User: A phenylalanine on a strand stands out in the site I'm studying, on a glyoxalase-like domain-containing protein from Pseudomonadota.

The target sequence is: MSPLPLPSAVVFAKDVARLAAFYEAVAGLVARERAADHVVLETPGFQLVVHGLPKRVAAAIEIGVPPRVREDVPIKLALPVASIAEARRQAAALGGRIAPPARAWEARGFRACDGHDPEGNVFQVRETAGG

My starting design, a 67-residue helical minibinder, is: GEAERLARNERATDRLIDAFEAVKDEEDGEEKVDEIADAFAEKHASSETLQNQGFYIKSMYIREIRQ

Predicted starting complex, target first:
Amino acid sequence: MSPLPLPSAVVFAKDVARLAAFYEAVAGLVARERAADHVVLETPGFQLVVHGLPKRVAAAIEIGVPPRVREDVPIKLALPVASIAEARRQAAALGGRIAPPARAWEARGFRACDGHDPEGNVFQVRETAGG
Amino acid sequence: GEAERLARNERATDRLIDAFEAVKDEEDGEEKVDEIADAFAEKHASSETLQNQGFYIKSMYIREIRQ
């Protein structure tokens, strides 16, 4: 009997390779598939698909440095990390950002902090609280 | 191979964009966008890439029409 598919999200990307590399480094996700138009990243219990935009759409998008944060989107990925401090360093090195420790909060056995990736998508990282 | 697949997909999504551009400003533009998107999804039922990219393109045009 085959198990059910993993829960998954699709994040659309102008630059597939760059965005996939960001989540690999920041959240420790492992690539299961790599192609020019998508990368399937995995952590136990979850898949994140970094999926390329259609070429004509991608060509029309300009992403600034730093990117405009997409705060009007009513969905936010929440990803487990071993250390928010290390994730913050990686995010900064790779064109994103995780908010400073003063903005961190705790709930349900974890510590959490929000950030954005290099294309401006908001995400949250979570580490086990009490570490 | 992959290069041919990417080229075919690009042509398909370019045609979809052109079809949406042609109808987006019509009085019943949203309905026509829905119909075109449904036909595209049916035609490309076996392509995960075109399902995802078609969804994204449709979403762009629906958002534009509704503003």

How do they meet?

Model: The binder's helix 3 lies against that phenylalanine, F12, and target H51, reaching along target G52–P54 to V57. Helix 1 faces the charged target residues D37, K55 and R56. All structures and binding outcomes here come from computation rather than experiment. Each candidate is compared with the reference, meaning the best design so far.

User: With R5M, D14K and Q53H, is the binder predicted to hold onto the target as well as before?

Model: No, it is predicted to hold far less well, so the reference stays. Binder R5 forms a salt bridge with target D37, which methionine cannot do. D14K puts a positive charge near target R56, and Q53H replaces a hydrogen-bond partner of the target's G52 backbone. The candidate has no reliable modelled position, and any of these mutations could contribute.

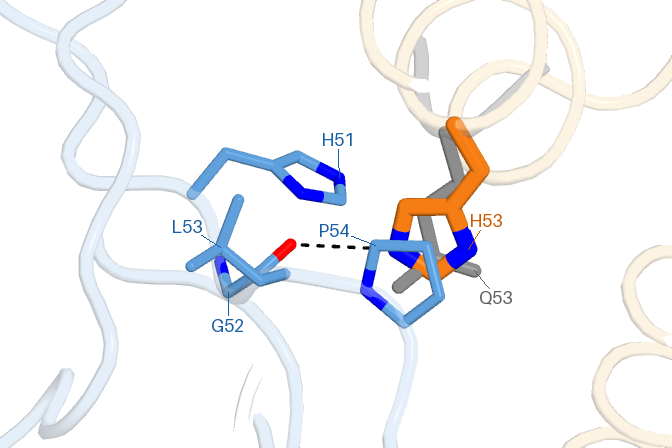
Q53H beside target H51, G52, L53 and P54, with the old side chain gray, the new one orange and target residues blue. Only one of the repeated predictions is pictured each time, with dashes for its possible hydrogen bonds; some don't hold up in repeat predictions, and the text doesn't count them.

User: How is predicted binding affected by E26L and E27P?

Model: It isn't, really. Both positions lie in a binder loop and make no lasting contact with the target before or after. Neither mutation is kept.

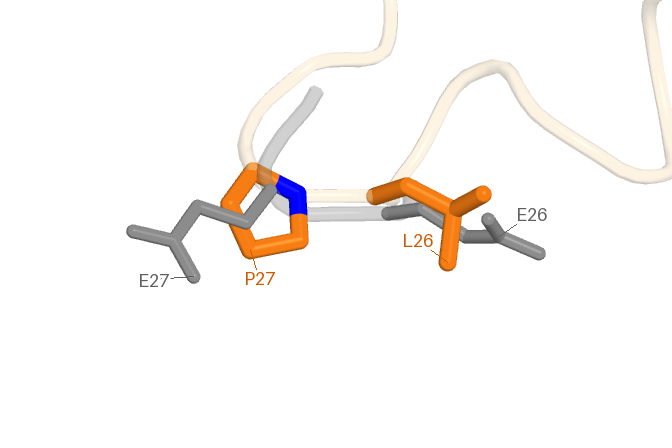
E26L and E27P, with no target residue near enough to draw.

User: Assume M60Y is introduced. Is binding predicted to drop?

Model: Yes, it is predicted to drop, so M60 stays. This helix 3 methionine rests against target V57. A rigid tyrosine ring may fit there less easily than a flexible chain, though the candidate's placement is too uncertain to tell.

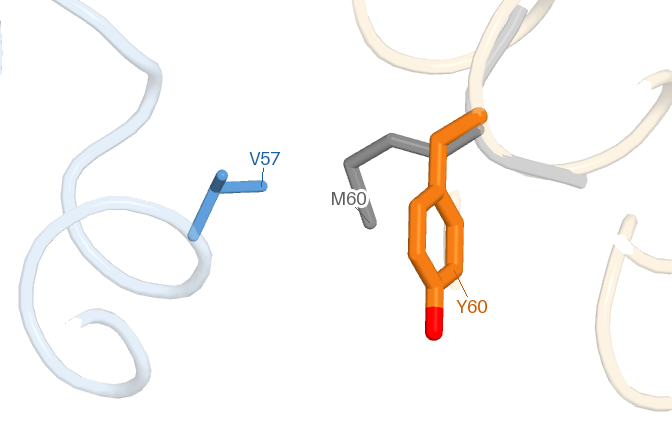
M60Y beside target V57.

User: Is a candidate with D18P and T49E expected to hold on as well as the reference?

Model: No, its predicted hold is far weaker, and it is set aside. Proline removes binder D18's salt bridge to target R56 and may distort helix 1. Binder T49 hydrogen-bonds to target D37, which could repel a glutamate. Without a dependable model of the complex, both explanations are inferences.

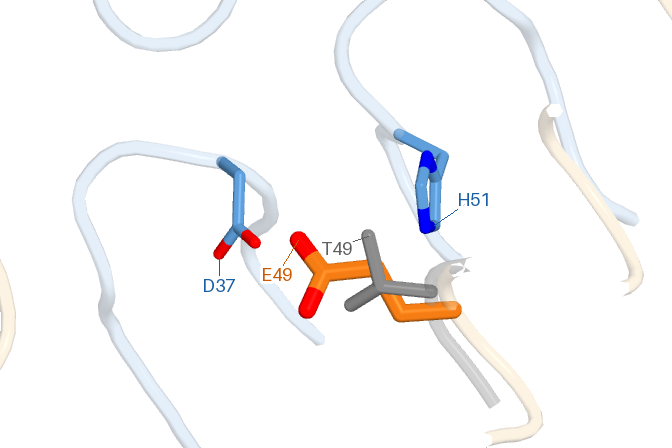
T49E laid onto the earlier design's pose, near target D37 and H51.

User: What does Q53R alone do to predicted binding?

Model: It lowers it, so Q53 remains. This helix 3 glutamine sits against target H51 and P54 while hydrogen-bonding to the G52 backbone. The longer, charged arginine probably cannot reproduce that fit, although its own contacts are unresolved.

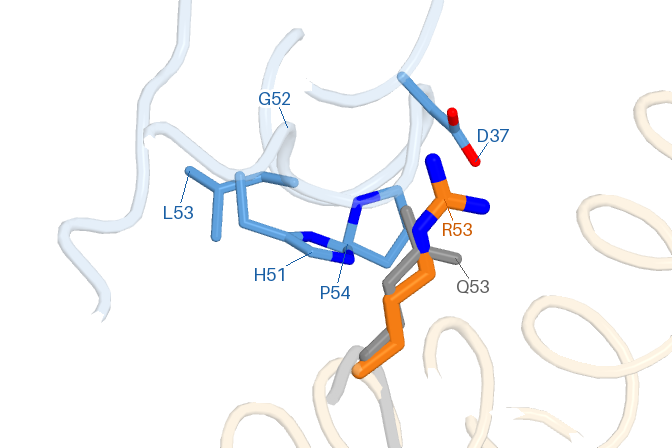
Q53R among target D37, H51, G52, L53 and P54.

User: Suppose F55W and S59Q go in. Is binding predicted to fall?

Model: No, it is predicted to rise, and this candidate becomes the reference. On helix 3, F55 only grazes target F12, whereas the larger tryptophan settles against it. Binder position 59 has no stable contact either way. Better aromatic packing is the likely explanation, but the two mutations are not tested apart.

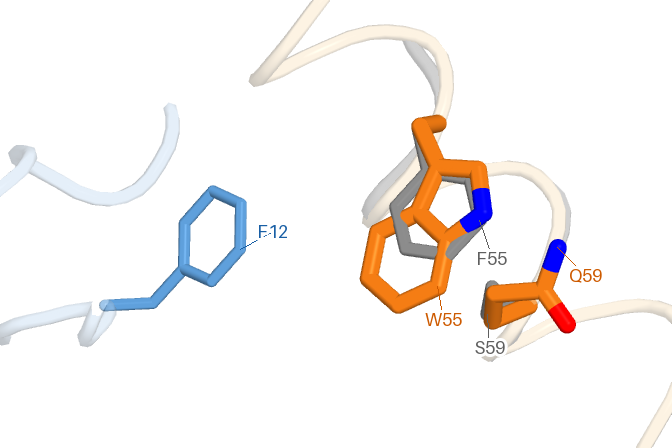
F55W and S59Q, with target F12.

User: With T49Y, N52F and I57W, does the modelled binder still hold on as well?

Model: No, it is predicted to hold much less well, and none is kept. In the reference, binder T49 meets target D37 and H51, binder N52 meets target F12 and H51, and binder I57 meets target P54. Three bulky rings may overcrowd this face of helix 3, but no trustworthy arrangement emerges to confirm that.

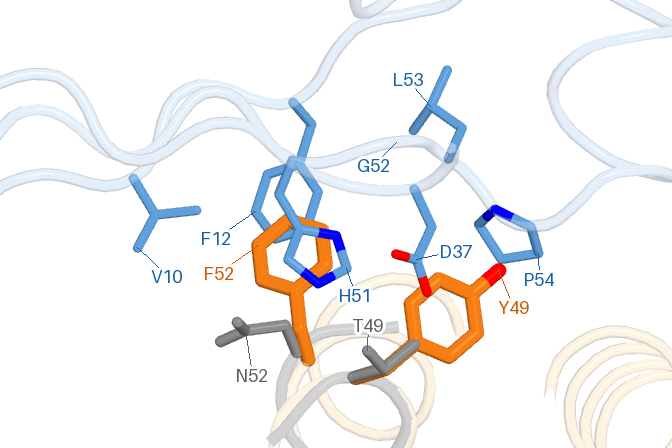
T49Y and N52F laid onto the earlier design's pose, near target V10, F12, D37 and H51.

User: How do T49Q and M60L affect predicted binding?

Model: Hardly at all, so the reference is unchanged. Binder Q49 gives up threonine's hydrogen bond to target D37, but touches target H38 as well as H51. Binder L60 lies against target V57 just as methionine does, suggesting that either nonpolar chain can serve.

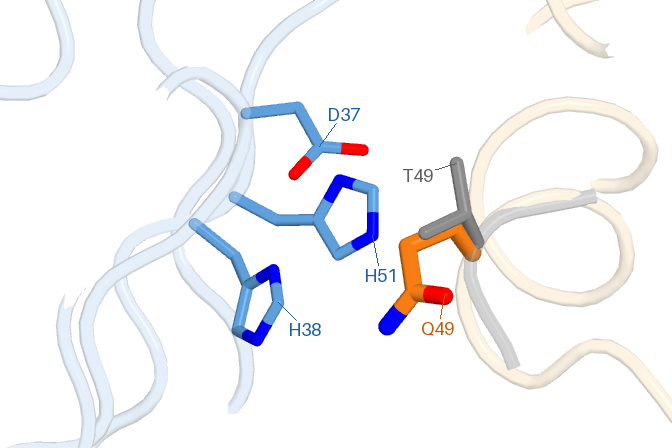
T49Q beside target D37, H38 and H51.

User: If N9H, D14Y and D18Y are introduced, is binding predicted to drop?

Model: Yes, it is predicted to fall sharply, and the candidate is discarded. In the reference, D14 and D18 on helix 1 both form salt bridges with target R56, while binder N9 just brushes target D37. The candidate cannot be placed reliably, but losing both acids around the arginine is a plausible cause.

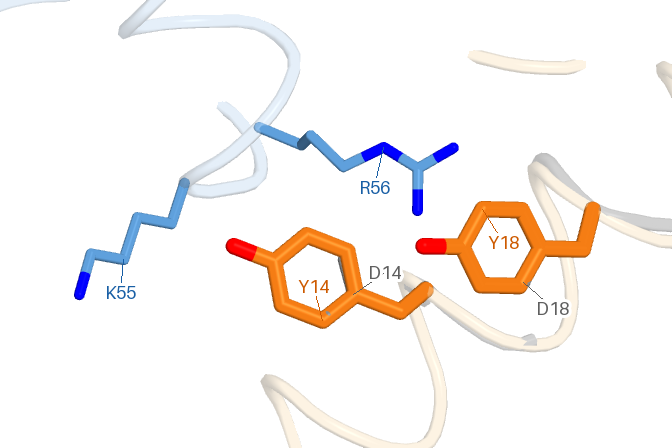
D14Y and D18Y laid onto the earlier design's pose, near target K55 and R56.

User: Is the N52L candidate predicted to hold on as well as before?

Model: Yes, its predicted hold is even better, making it the new reference. Leucine keeps asparagine's contacts with target F12 and H51 and also reaches V10. This largely nonpolar patch probably suits a hydrocarbon of this shape better than an amide. Nearby, binder T49 switches its hydrogen bond from target D37 to H51.

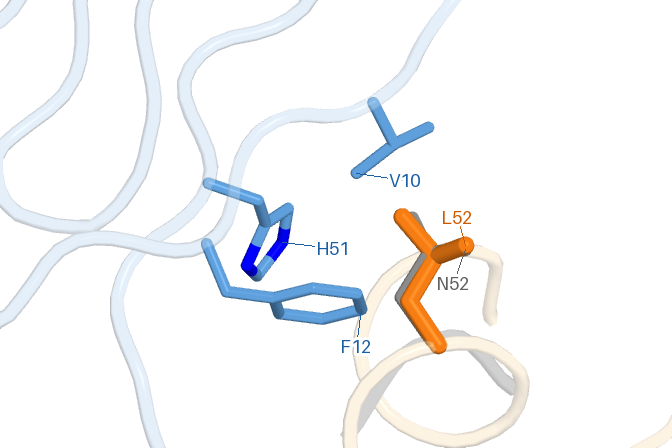
N52L against target V10, F12 and H51.

User: How is predicted binding affected by E2W?

Model: Negatively, so E2 stays. At the start of helix 1, this glutamate hydrogen-bonds to the backbone of target A36. Tryptophan merely leans on A36, which seems a poor exchange, even though binder T49 regains its bond to target D37.

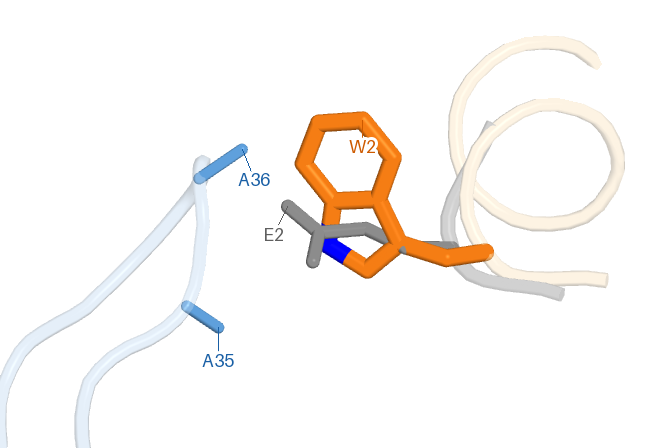
E2W beside target A35 and A36.

User: Assume E2I, I17Q and W55D come together. Is binding predicted to weaken?

Model: Yes, it is predicted to weaken, and the reference stands. Binder I2 loses the bond to target A36, and binder D55 loses the contact with target F12, while binder Q17 still touches target R56. Binder Y56 also trades target V57 for P54, and binder T49 picks up a bond to target D37. The losses at positions 2 and 55 are plausible causes, but their shares are unknown.

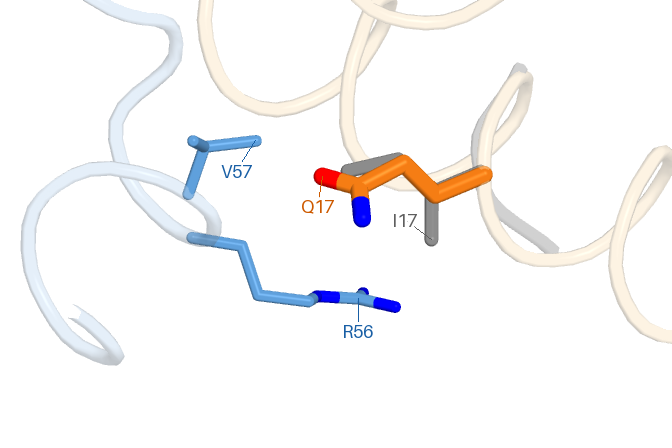
I17Q beside target R56 and V57.

User: Is the expected hold as good with D14Y, D18Y and T49K?

Model: No, it is predicted to be far weaker, so the reference stays. The tyrosines again remove both helix 1 salt bridges to target R56. Lysine also puts a long, charged chain where binder T49 hydrogen-bonds to target H51. The modelled complex is too uncertain to separate these effects.

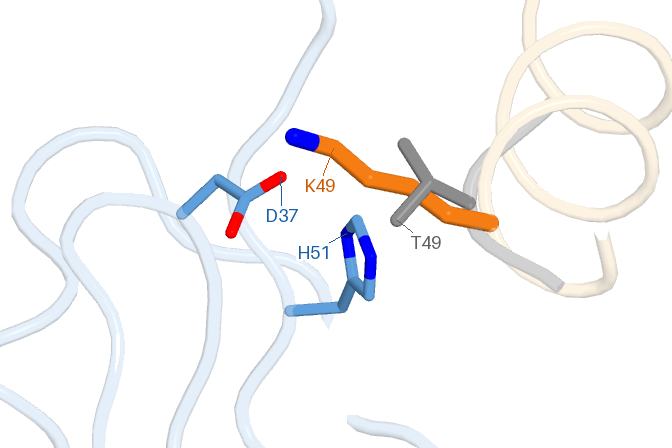
T49K laid onto the earlier design's pose, near target D37 and H51.

User: How is predicted binding affected by Q53V and Y56F?

Model: Negatively, so neither helix 3 mutation is kept. Valine retains glutamine's contact with target P54, but loses H51 and the hydrogen bonds to the target's G52 and L53 backbone. Binder F56 keeps tyrosine's contacts with target F12, L53 and V57, and binder T13 gains one with target P54. That points toward Q53V without isolating it.

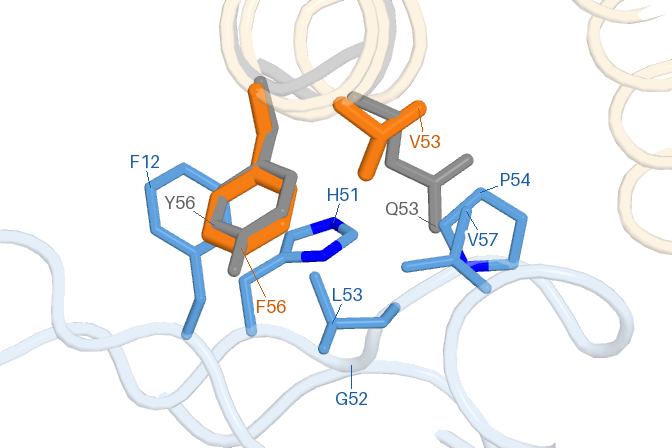
Q53V and Y56F among target F12, H51, G52, L53, P54 and V57.

User: Suppose I17L, T49S and K58L are introduced. Is binding predicted to drop?

Model: No, it is predicted to rise, and all three pass into the new reference. On helix 1, L17 keeps isoleucine's contact with target R56 and adds V57, while binder T13 comes to rest on target P54. Binder S49 touches and hydrogen-bonds to target H51 as threonine does, and binder position 58 has no lasting contact either way. The extra packing along helix 1 may explain the gain, though no single mutation can be credited.

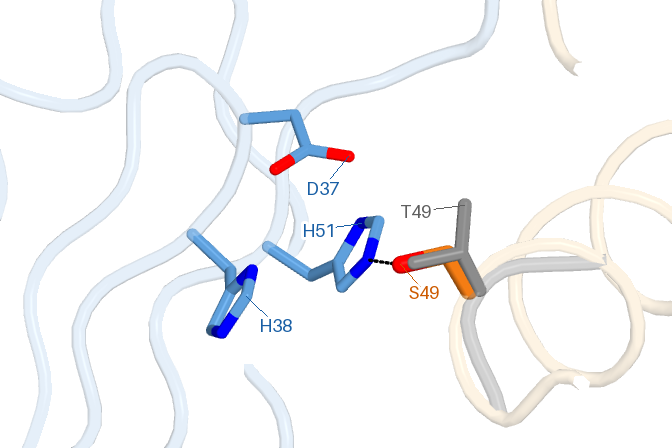
T49S beside target D37, H38 and H51.

User: With L6E, D34Q and L52H, is the binder expected to hold on as well as before?

Model: No, it is predicted to hold less well, and none is carried forward. On helix 1, L6 lies against target D37, whereas glutamate forms a salt bridge with target K55 instead, and binder E2 gains a contact with target A35. Position 34 on helix 2 stays out of the interface. Binder H52 meets target V10, F12 and H51 just as leucine does, but its polar ring may suit that patch less well. The contacts do not single out a cause.

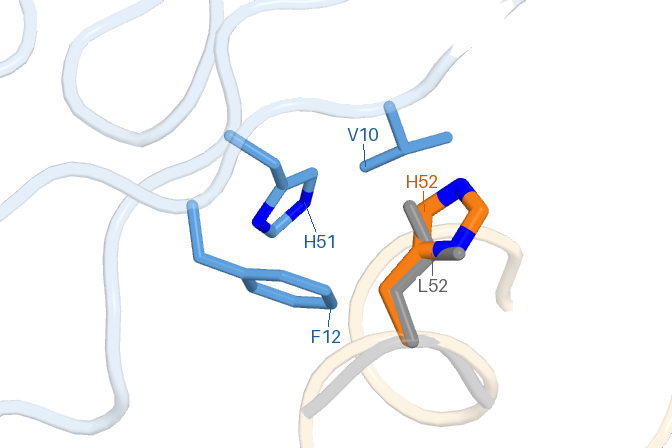
L52H against target V10, F12 and H51.

User: What does L52I do to predicted binding?

Model: It lowers it, so L52 stays. Isoleucine touches the same target residues, V10, F12 and H51, so the contacts do not explain the loss. Its branch lies closer to the backbone, which may fit the patch or the helix less comfortably.

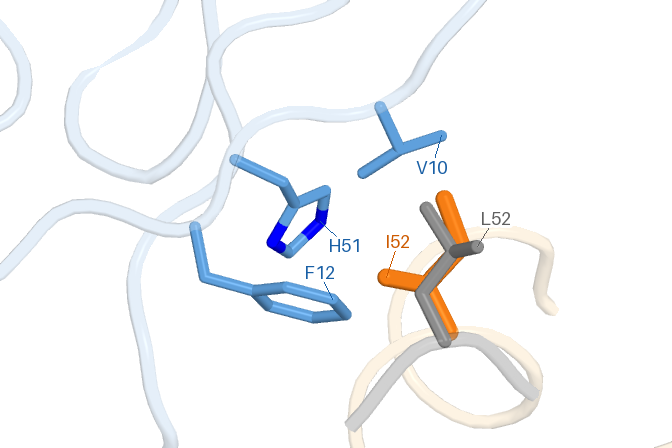
L52I against target V10, F12 and H51.

User: Assume E2I and E10Q go in. Is binding predicted to fall?

Model: Yes, it is predicted to fall steeply, and the reference stands. Isoleucine again gives up the hydrogen bond to the target's A36 backbone. Further along helix 1, Q10 still lies against target K55, but lacks glutamate's negative charge. Losing both the bond and that attraction may account for the drop.

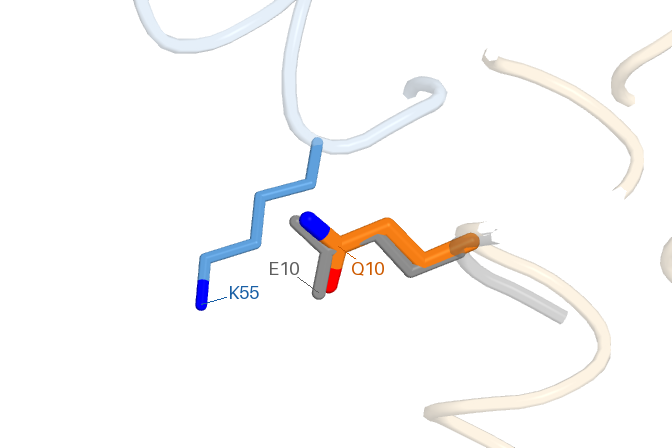
E10Q beside target K55.

User: Which design comes out best overall?

Model: It is the current reference: GEAERLARNERATDRLLDAFEAVKDEEDGEEKVDEIADAFAEKHASSESLQLQGWYILQMYIREIRQ

It carries I17L, T49S, N52L, F55W, K58L and S59Q. It is predicted to bind far better than the starting design, and its interface is modelled with confidence.

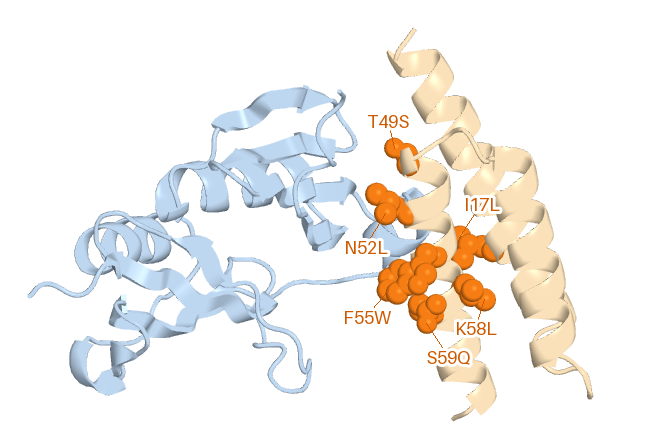
The whole final complex, with the target pale blue, the binder pale orange and side chains that differ from the start as orange spheres.

User: So what does this target want from a binder?

Model: The predictions favor nonpolar packing around target F12, supplied by leucine at binder position 52, tryptophan at 55 and an aromatic ring at 56. Binder L17, I57 and M60 extend that packing across target P54 and V57, and leucine also seems acceptable at 60. Beside target H51, the predictions favor a small hydroxyl side chain at binder position 49 and a glutamine at 53 that can hydrogen-bond to the target backbone.

On helix 1, they favor polar partners: E2 for the target's A36 backbone, R5 for target D37, E10 beside target K55, and acids at 14 and 18 near target R56. Most of that evidence comes from combined mutations, so the individual contributions are less certain.

They disfavor tryptophan at binder position 2, isoleucine at 52, arginine at 53 and tyrosine at 60. The largest predicted losses come in candidates that strip charged partners from helix 1 or load helix 3 with several bulky rings at once.